# Shaping a nanobody against a putative Photosystem II extrinsic protein

A tryptophan, with its broad ring and hydrogen-bonding nitrogen, is the most distinctive residue at our site on the putative Photosystem II 12 kDa extrinsic protein. It lies in a helix, with arginines a little further along.

The target sequence: MAIVVATLLFGLAGQSSAAAAPLQSDSSRAAAKAKSIPPPEERTDVNRASVAELLKIPGMTPSWAGRIVRFRPYRTKQDLLDRGVLPSDFYDRIKDYVIAHREKQ

The starting binder, a 125-residue nanobody: QVQLVESGGGSVQAGGSLRLSCAASGYISGDNPSGWFRQAPGKEREGVAALNGFFGKTYYADSVKGRFTVSLDNAKNTVYLQMNSLKPEDTALYYCAAEGLFGTNFFDEGAYAYWGQGTQVTVSA

A model of the two together, with the target as the first chain:
């Protein structure tokens, strides 16, 4: 009954094969990831969002929101960091809540 | 819209002191880089002092180190330049600049989104 499966699979000198039972928790991790990184349609567009919409981002303030609007447009959200609009610590806190839609119309 | 209003300029004898103030209106944060520039007659405008409030870091031109101090009052949204041991060569029109870009040369004029109109400092011998 004990799964000798653990003894089998080594590509290795001198052991019986090993097998591993799958670990449970994948659905918990998937659910946590979904909450931590919203899909693109739920993210705030740094090129188009109002200050009021930007203020819904956790940790956003009126001065940071105004600064984001002031330095538009952005080609990607990385421009917020690369152009020096946001310091790295702040960018890292908000980057998963934002997206930059390009104005190609 | 942000407006920057300088005050505190004037005339003083060499060796004297002045404190310049730059009050900001609108929604800006003292955590964003700010700076002081000056332009003497017949010279190009130059950076004098800068403050990165986010990291608490200050920067000074060599010509003013040890004599000038930049500081921030977040509650009043005001940046100060304390100028001690003033010399005739400090005579200039002094400008404040605000909303600077992070990771840039803070004495680069292009780093700042907003500028004051300037306040005159005149130091007589």
């Amino acid at each position: 009954m004990a799964i000798v499966v653990a003894t089998l699979l080594f590509g290795l000198a001198g052991q019986s094969s090993a097998a591993a039972a799958p670990l449970q928790s994948d659905s918990s991790r998937a659910a946590a990831k979904a909450k931590s990184i919203p899909p693109p349609e739920e993210r705030t567009d740094v090129n188009r969002a109002s200050v009021a919409e930007l203020l819904k981002i956790p940790g956003m303030t009126p001065s940071w929101a105004g600064r984001i609007v002031r330095f538009r447009p952005y080609r990607t959200k990385q421009d917020l960091l690369d152009r020096g609009v946001l310091p790295s610590d702040f960018y890292d806190r908000i980057k998963d809540y934002v997206i930059a839609h390009r104005e190609k119309q | 819209q942000v407006q920057l209003v300088e005050s505190g300029g004037g005339s003083v004898q060499a060796g004297g002191s002045l404190r310049l103030s730059c009050a900001a209106s609108g929604y800006i944060s003292g955590d964003n880089p700010s700076g002081w520039f000056r332009q003497a007659p017949g010279k190009e405008r130059e950076g004098v002092a800068a403050l990165n409030g986010f990291f608490g870091k200050t920067y000074y031109a060599d010509s003013v180190k040890g004599r000038f101090t930049v500081s921030l009052d977040n509650a009043k949204n005001t940046v100060y330049l304390q100028m001690n041991s003033l010399k005739p060569e400090d005579t200039a029109l002094y400008y404040c600049a605000a909303e600077g870009l992070f990771g840039t040369n803070f004495f680069d004029e292009g780093a700042y989104a907003y500028w004051g109109q300037g306040t005159q400092v005149t130091v007589s011998a």

Every structure and binding effect here is a computed prediction, and none has been measured. Numbering runs sequentially along each chain rather than following an antibody scheme.

The tryptophan is target W64. The site also takes in helical residues such as R67, R70, F71, D89 and R93, and a loop from G84 to P87. All mutations are in the binder's CDR loops. The starting design, whose placement on the target is uncertain, serves as the current lead.

## Trial 1: E99M

Grafting E99M onto the current lead is predicted to loosen its grip. This CDR3 mutation trades a negative charge for a flexible hydrophobic chain. Neither version docks convincingly, so contacts cannot explain the loss.

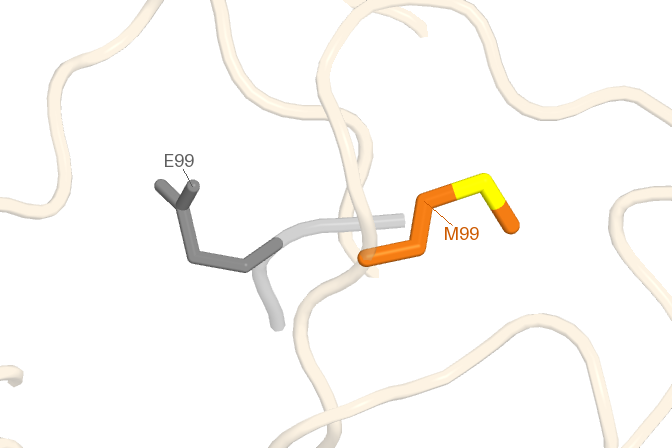
E99M, with the old binder laid onto the new pose and no target residue near enough to draw; close-ups show old side chains in gray, new ones in orange and target residues in blue. Throughout, dashed lines are the polar contacts of just the one model drawn; the text counts only contacts that most of the models share.

## Trial 2: F55L and L101N

Following F55L and L101N, the binder is expected to bind more weakly. CDR2 loses an aromatic ring, and CDR3 exchanges a hydrophobic side chain for an amide. With the pose still unresolved, we cannot assign the loss to either.

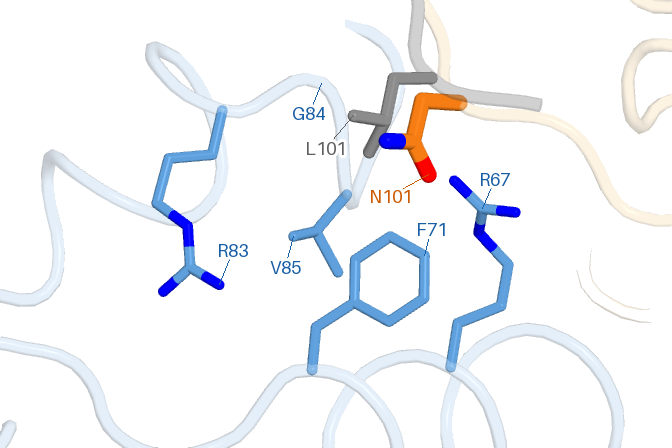
L101N with target R67, F71, R83, G84 and V85.

## Trial 3: G100F

Given G100F, the model expects diminished binding. Glycine allows backbone shapes that phenylalanine disfavors, which may matter in CDR3, but there is no reliable pose to check. The starting design remains the current lead.

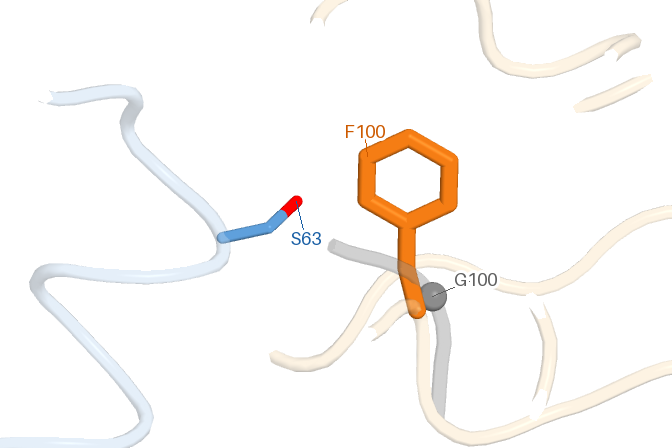
G100F with target S63, the old binder laid onto the new pose.

## Trial 4: F54Y and Y114M

Introduced together, F54Y and Y114M are a predicted improvement for binding. A well-defined pose now appears. In CDR2, Y54 rests against target W64, P87 and D89 and hydrogen-bonds to D89, while M114 in CDR3 lies against target R70.

Tyrosine adds a hydroxyl that suits a carboxylate partner, an appealing explanation, although this pair does not isolate it. Both mutations enter the current lead.

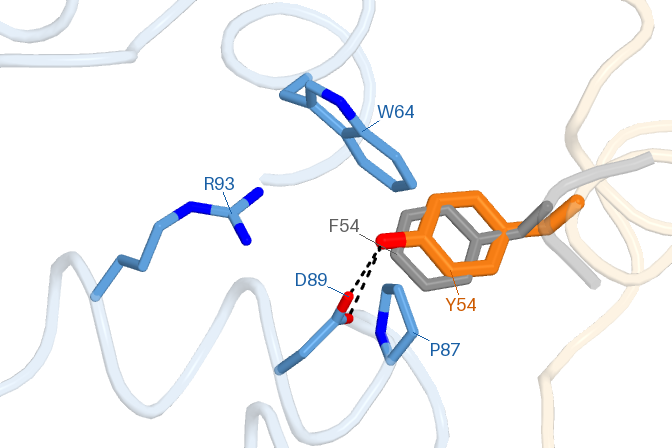
F54Y with target W64, P87, D89 and R93.

## Trial 5: M114F

Swap in M114F and predicted binding stays about level with the current lead. Either side chain leans on target R70, suggesting that this contact does not require a particular shape. We keep M114.

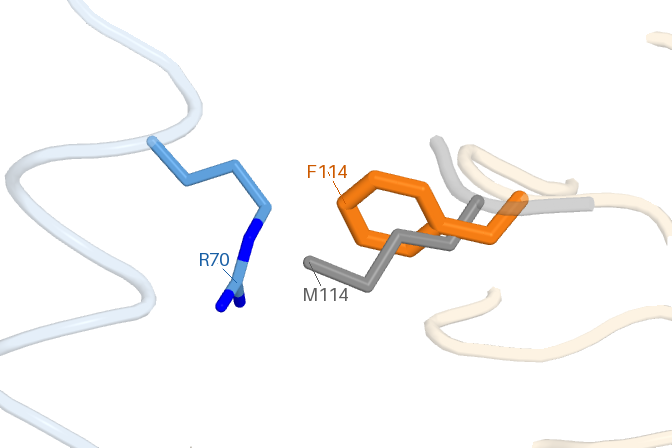
M114F with target R70.

## Trial 6: Y54M

Grafting on Y54M loosens the predicted grip sharply. Y54 engages target W64, P87 and D89, whereas the methionine variant has no dependable pose. This single mutation suggests that hydrophobic bulk cannot substitute for a ring bearing a hydroxyl. Y54 stays.

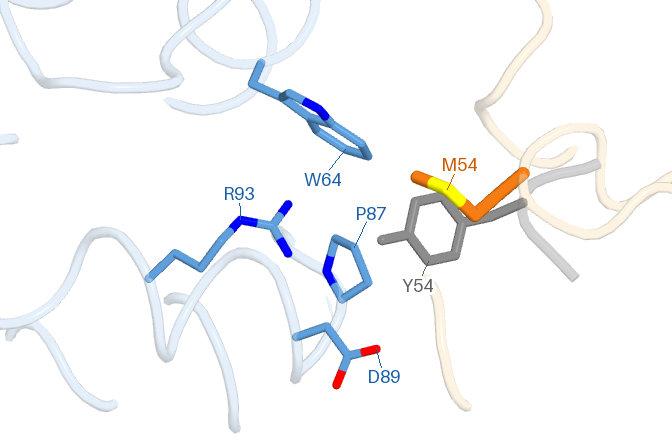
Y54M with target W64, P87, D89 and R93.

## Trial 7: N32D and F102E

Following N32D and F102E, modelled binding is much weaker. In the current lead, N32 of CDR1 touches target R67. F102 of CDR3 sits against target W64, R67, G84, L86 and P87, with a backbone-to-backbone hydrogen bond to G84.

The variant no longer settles into a pose. Acids might seem suited to a nearby arginine, but placing one on this largely nonpolar patch probably costs too much. Either mutation could contribute.

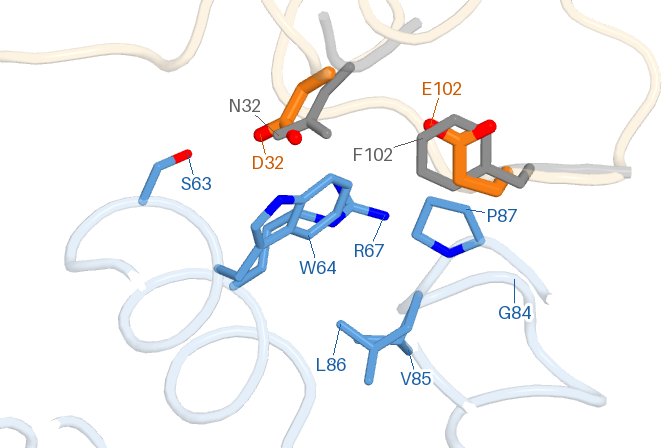
F102E and N32D with target S63, W64, R67 and the G84–P87 loop.

## Trial 8: Y54Q and M114E

Given Y54Q and M114E, the model expects greatly diminished binding. The pose becomes uncertain, and with it Y54's hold on target W64, P87 and D89 and M114's contact with R70. Glutamine can hydrogen-bond but has no aromatic face, a plausible shortcoming, though the added glutamate confounds the comparison.

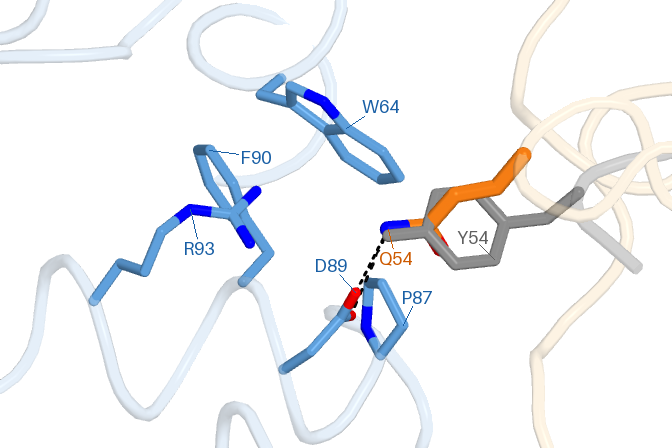
Y54Q with target W64, P87, D89, F90 and R93.

## Trial 9: Y27M and F102Q

Y27M and F102Q together are a major predicted setback. Before the change, Y27 in CDR1 touches target P62 and F102 spans W64, R67 and the loop; afterward, no placement is trustworthy. Losing the extensive contacts at 102 may be the greater cost, but two rings go at once. The current lead is still that of trial 4.

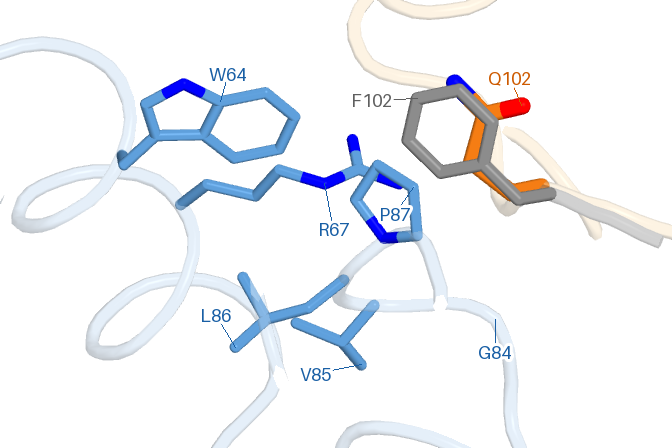
F102Q with target W64, R67 and the G84–P87 loop.

## Trial 10: S29F and F102Y

Swap in S29F and F102Y and we get a stronger predicted binder. Position 29 in CDR1 only grazes target S63 either way. Y102 keeps the backbone bond to target G84 and most of the packing, trades R67 for V85, and adds a hydrogen bond to W64.

Elsewhere, binder Y27 moves from target P62 to R70, I28 meets S63, N32 hydrogen-bonds to W64, and L101 leaves V85. The contacts point toward Y102 without separating the two mutations. Both are carried forward.

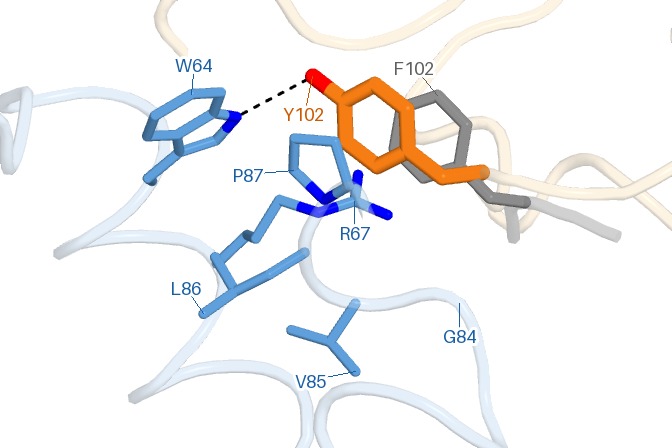
F102Y with target W64, R67 and the G84–P87 loop.

## Trial 11: N32F

Grafting N32F onto the current lead tightens its predicted grip greatly. N32 offers a hydrogen bond to target W64 and a contact with R67; F32 instead covers S63, W64 and R67.

The pose shifts. Binder Y54 gains a hydrogen bond to target R93, F55 reaches P87, and Y102 regains R67 while losing its hydrogen bond to W64. Binder I28 leaves S63, and E99 loses packing against R67.

Two hydrogen bonds to W64 disappear, yet the prediction improves, suggesting that covering this helix with a ring is worth more. F32 joins the current lead.

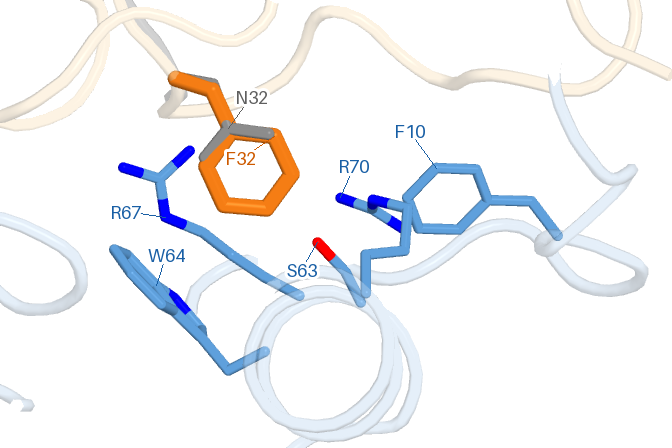
N32F with target F10, S63, W64, R67 and R70, the old binder laid onto the new pose.

## Trial 12: E99L and M114Y

Following E99L and M114Y, the binder is expected to bind far more weakly. E99 forms salt bridges with target R67 and R70 and touches F71; L99 only packs against R70 and F71. Y114 adds a hydrogen bond and packing to R70, which M114 now merely brushes.

As the pose moves, binder Y27 loses target R70 and D31 loses W64. The missing salt bridges are the likeliest cause, consistent with trial 1, where removing this charge alone is unfavorable.

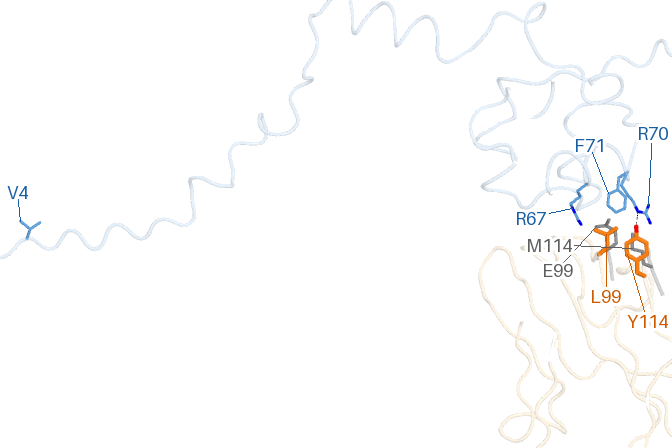
E99L and M114Y with target V4, R67, R70 and F71.

## Trial 13: F32R and G100R

Given F32R and G100R, the model expects severely diminished binding. F32 covers target S63, W64 and R67, and G100's backbone hydrogen-bonds to R67, but the variant finds no credible pose. Two positive charges near R67 could be repelled, and crowding at 100 would also fit trial 3.

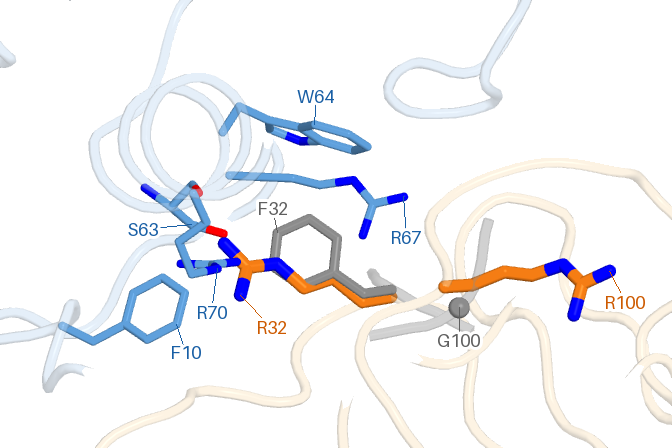
F32R and G100R with target F10, S63, W64, R67 and R70, the variant laid onto the earlier pose.

## Trial 14: Y27F and Y54G

Introduced into this binder, Y27F and Y54G are a large predicted setback. F27 scarcely reaches target R70, where Y27 packs. G54 makes no lasting contact, giving up target W64 and P87 and the hydrogen bonds to D89 and R93.

In the altered pose, binder A113 meets target F71 and Y102 leaves R67. Given trial 6, losing Y54 probably dominates.

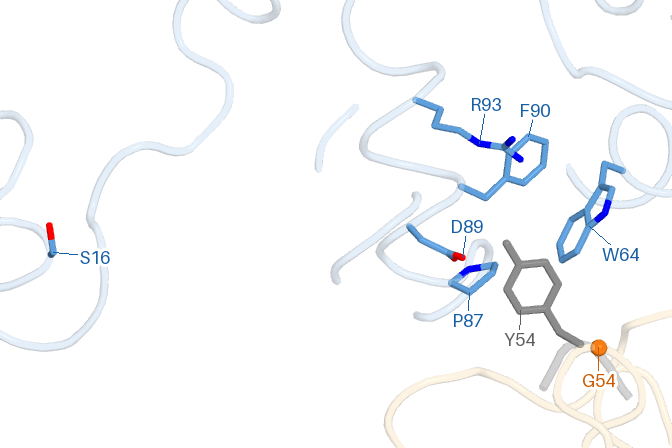
Y54G with target S16, W64, P87, D89, F90 and R93.

## Trial 15: D31E and F32L

Swap in D31E and F32L and the result is a weaker predicted binder. In CDR1, E31 keeps the contact with target W64 and adds a hydrogen bond, while L32 touches the same three residues as F32.

The binder repositions: I28, Y54 and M114 gain target S63, F90 and R70 respectively, while L101 loses G84 and Y102 loses R67. These contacts do not clearly explain the decline; leucine may cover the helix less well than a flat ring.

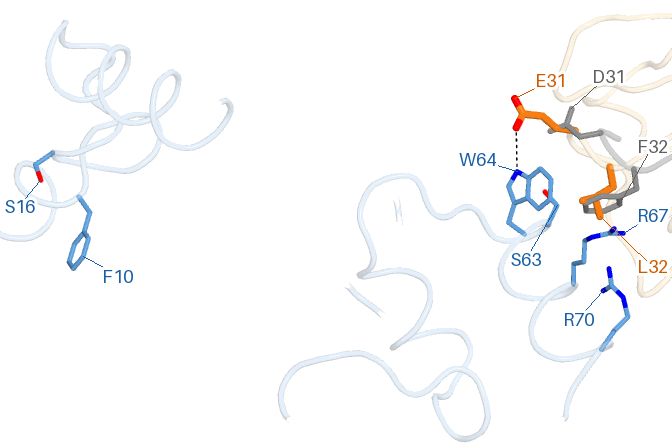
F32L and D31E with target F10, S16, S63, W64, R67 and R70.

## Trial 16: Y102L

Grafting on Y102L is predicted to loosen the grip considerably. L102 retains the backbone bond to target G84 and packs along the loop, but no longer reaches W64 or R67. The pose changes: binder D31 loses target W64, Y54 its bond to R93, and F55 its contact with P87, while A113 gains F71. The ring at 102 appears to be needed to bridge helix and loop.

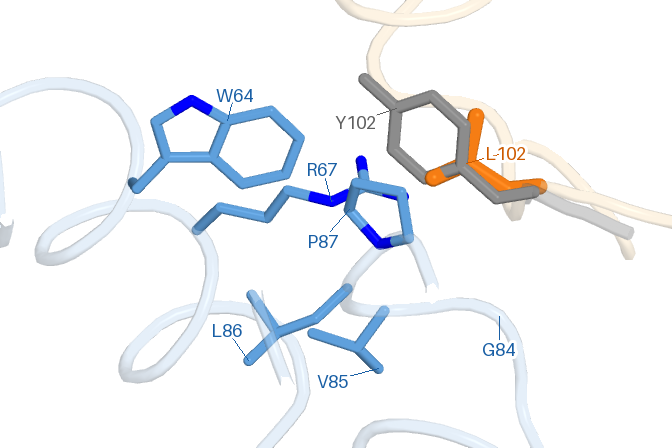
Y102L with target W64, R67 and the G84–P87 loop.

## What the target asks of a binder

The best design overall comes from trial 11 and carries S29F, N32F, F54Y, F102Y and Y114M. It has a confidently modelled interface and far better predicted binding than the start.

Its sequence: QVQLVESGGGSVQAGGSLRLSCAASGYIFGDFPSGWFRQAPGKEREGVAALNGYFGKTYYADSVKGRFTVSLDNAKNTVYLQMNSLKPEDTALYYCAAEGLYGTNFFDEGAYAMWGQGTQVTVSA

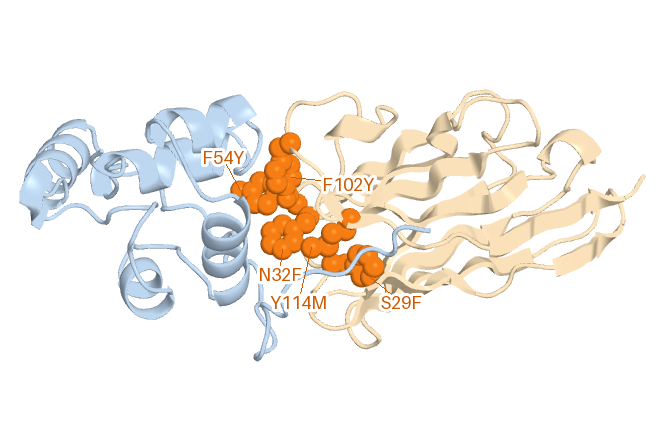
The final complex, with the target pale blue, the binder pale orange and side chains that differ from the start as orange spheres.

The predictions favor three binder rings around target W64. Position 32 suits phenylalanine, covering S63, W64 and R67. Position 54 suits tyrosine, packing against W64 and P87 while hydrogen-bonding to D89 and R93. Position 102 suits an aromatic, tyrosine in the best design, that links the helix to the G84–P87 loop.

For target R67 and R70, the predictions favor glutamate at binder 99, with glycine at 100 offering its backbone to R67. Binder Y27, D31, F55 and L101 provide supporting contacts. Positions 29 and 114 look peripheral, and 114 accepts methionine or phenylalanine.

The predictions argue against removing any of the three rings, neutralizing 99 or enlarging 100. Charges at 32 or 102 also look unfavorable, though they are tested only in paired mutations.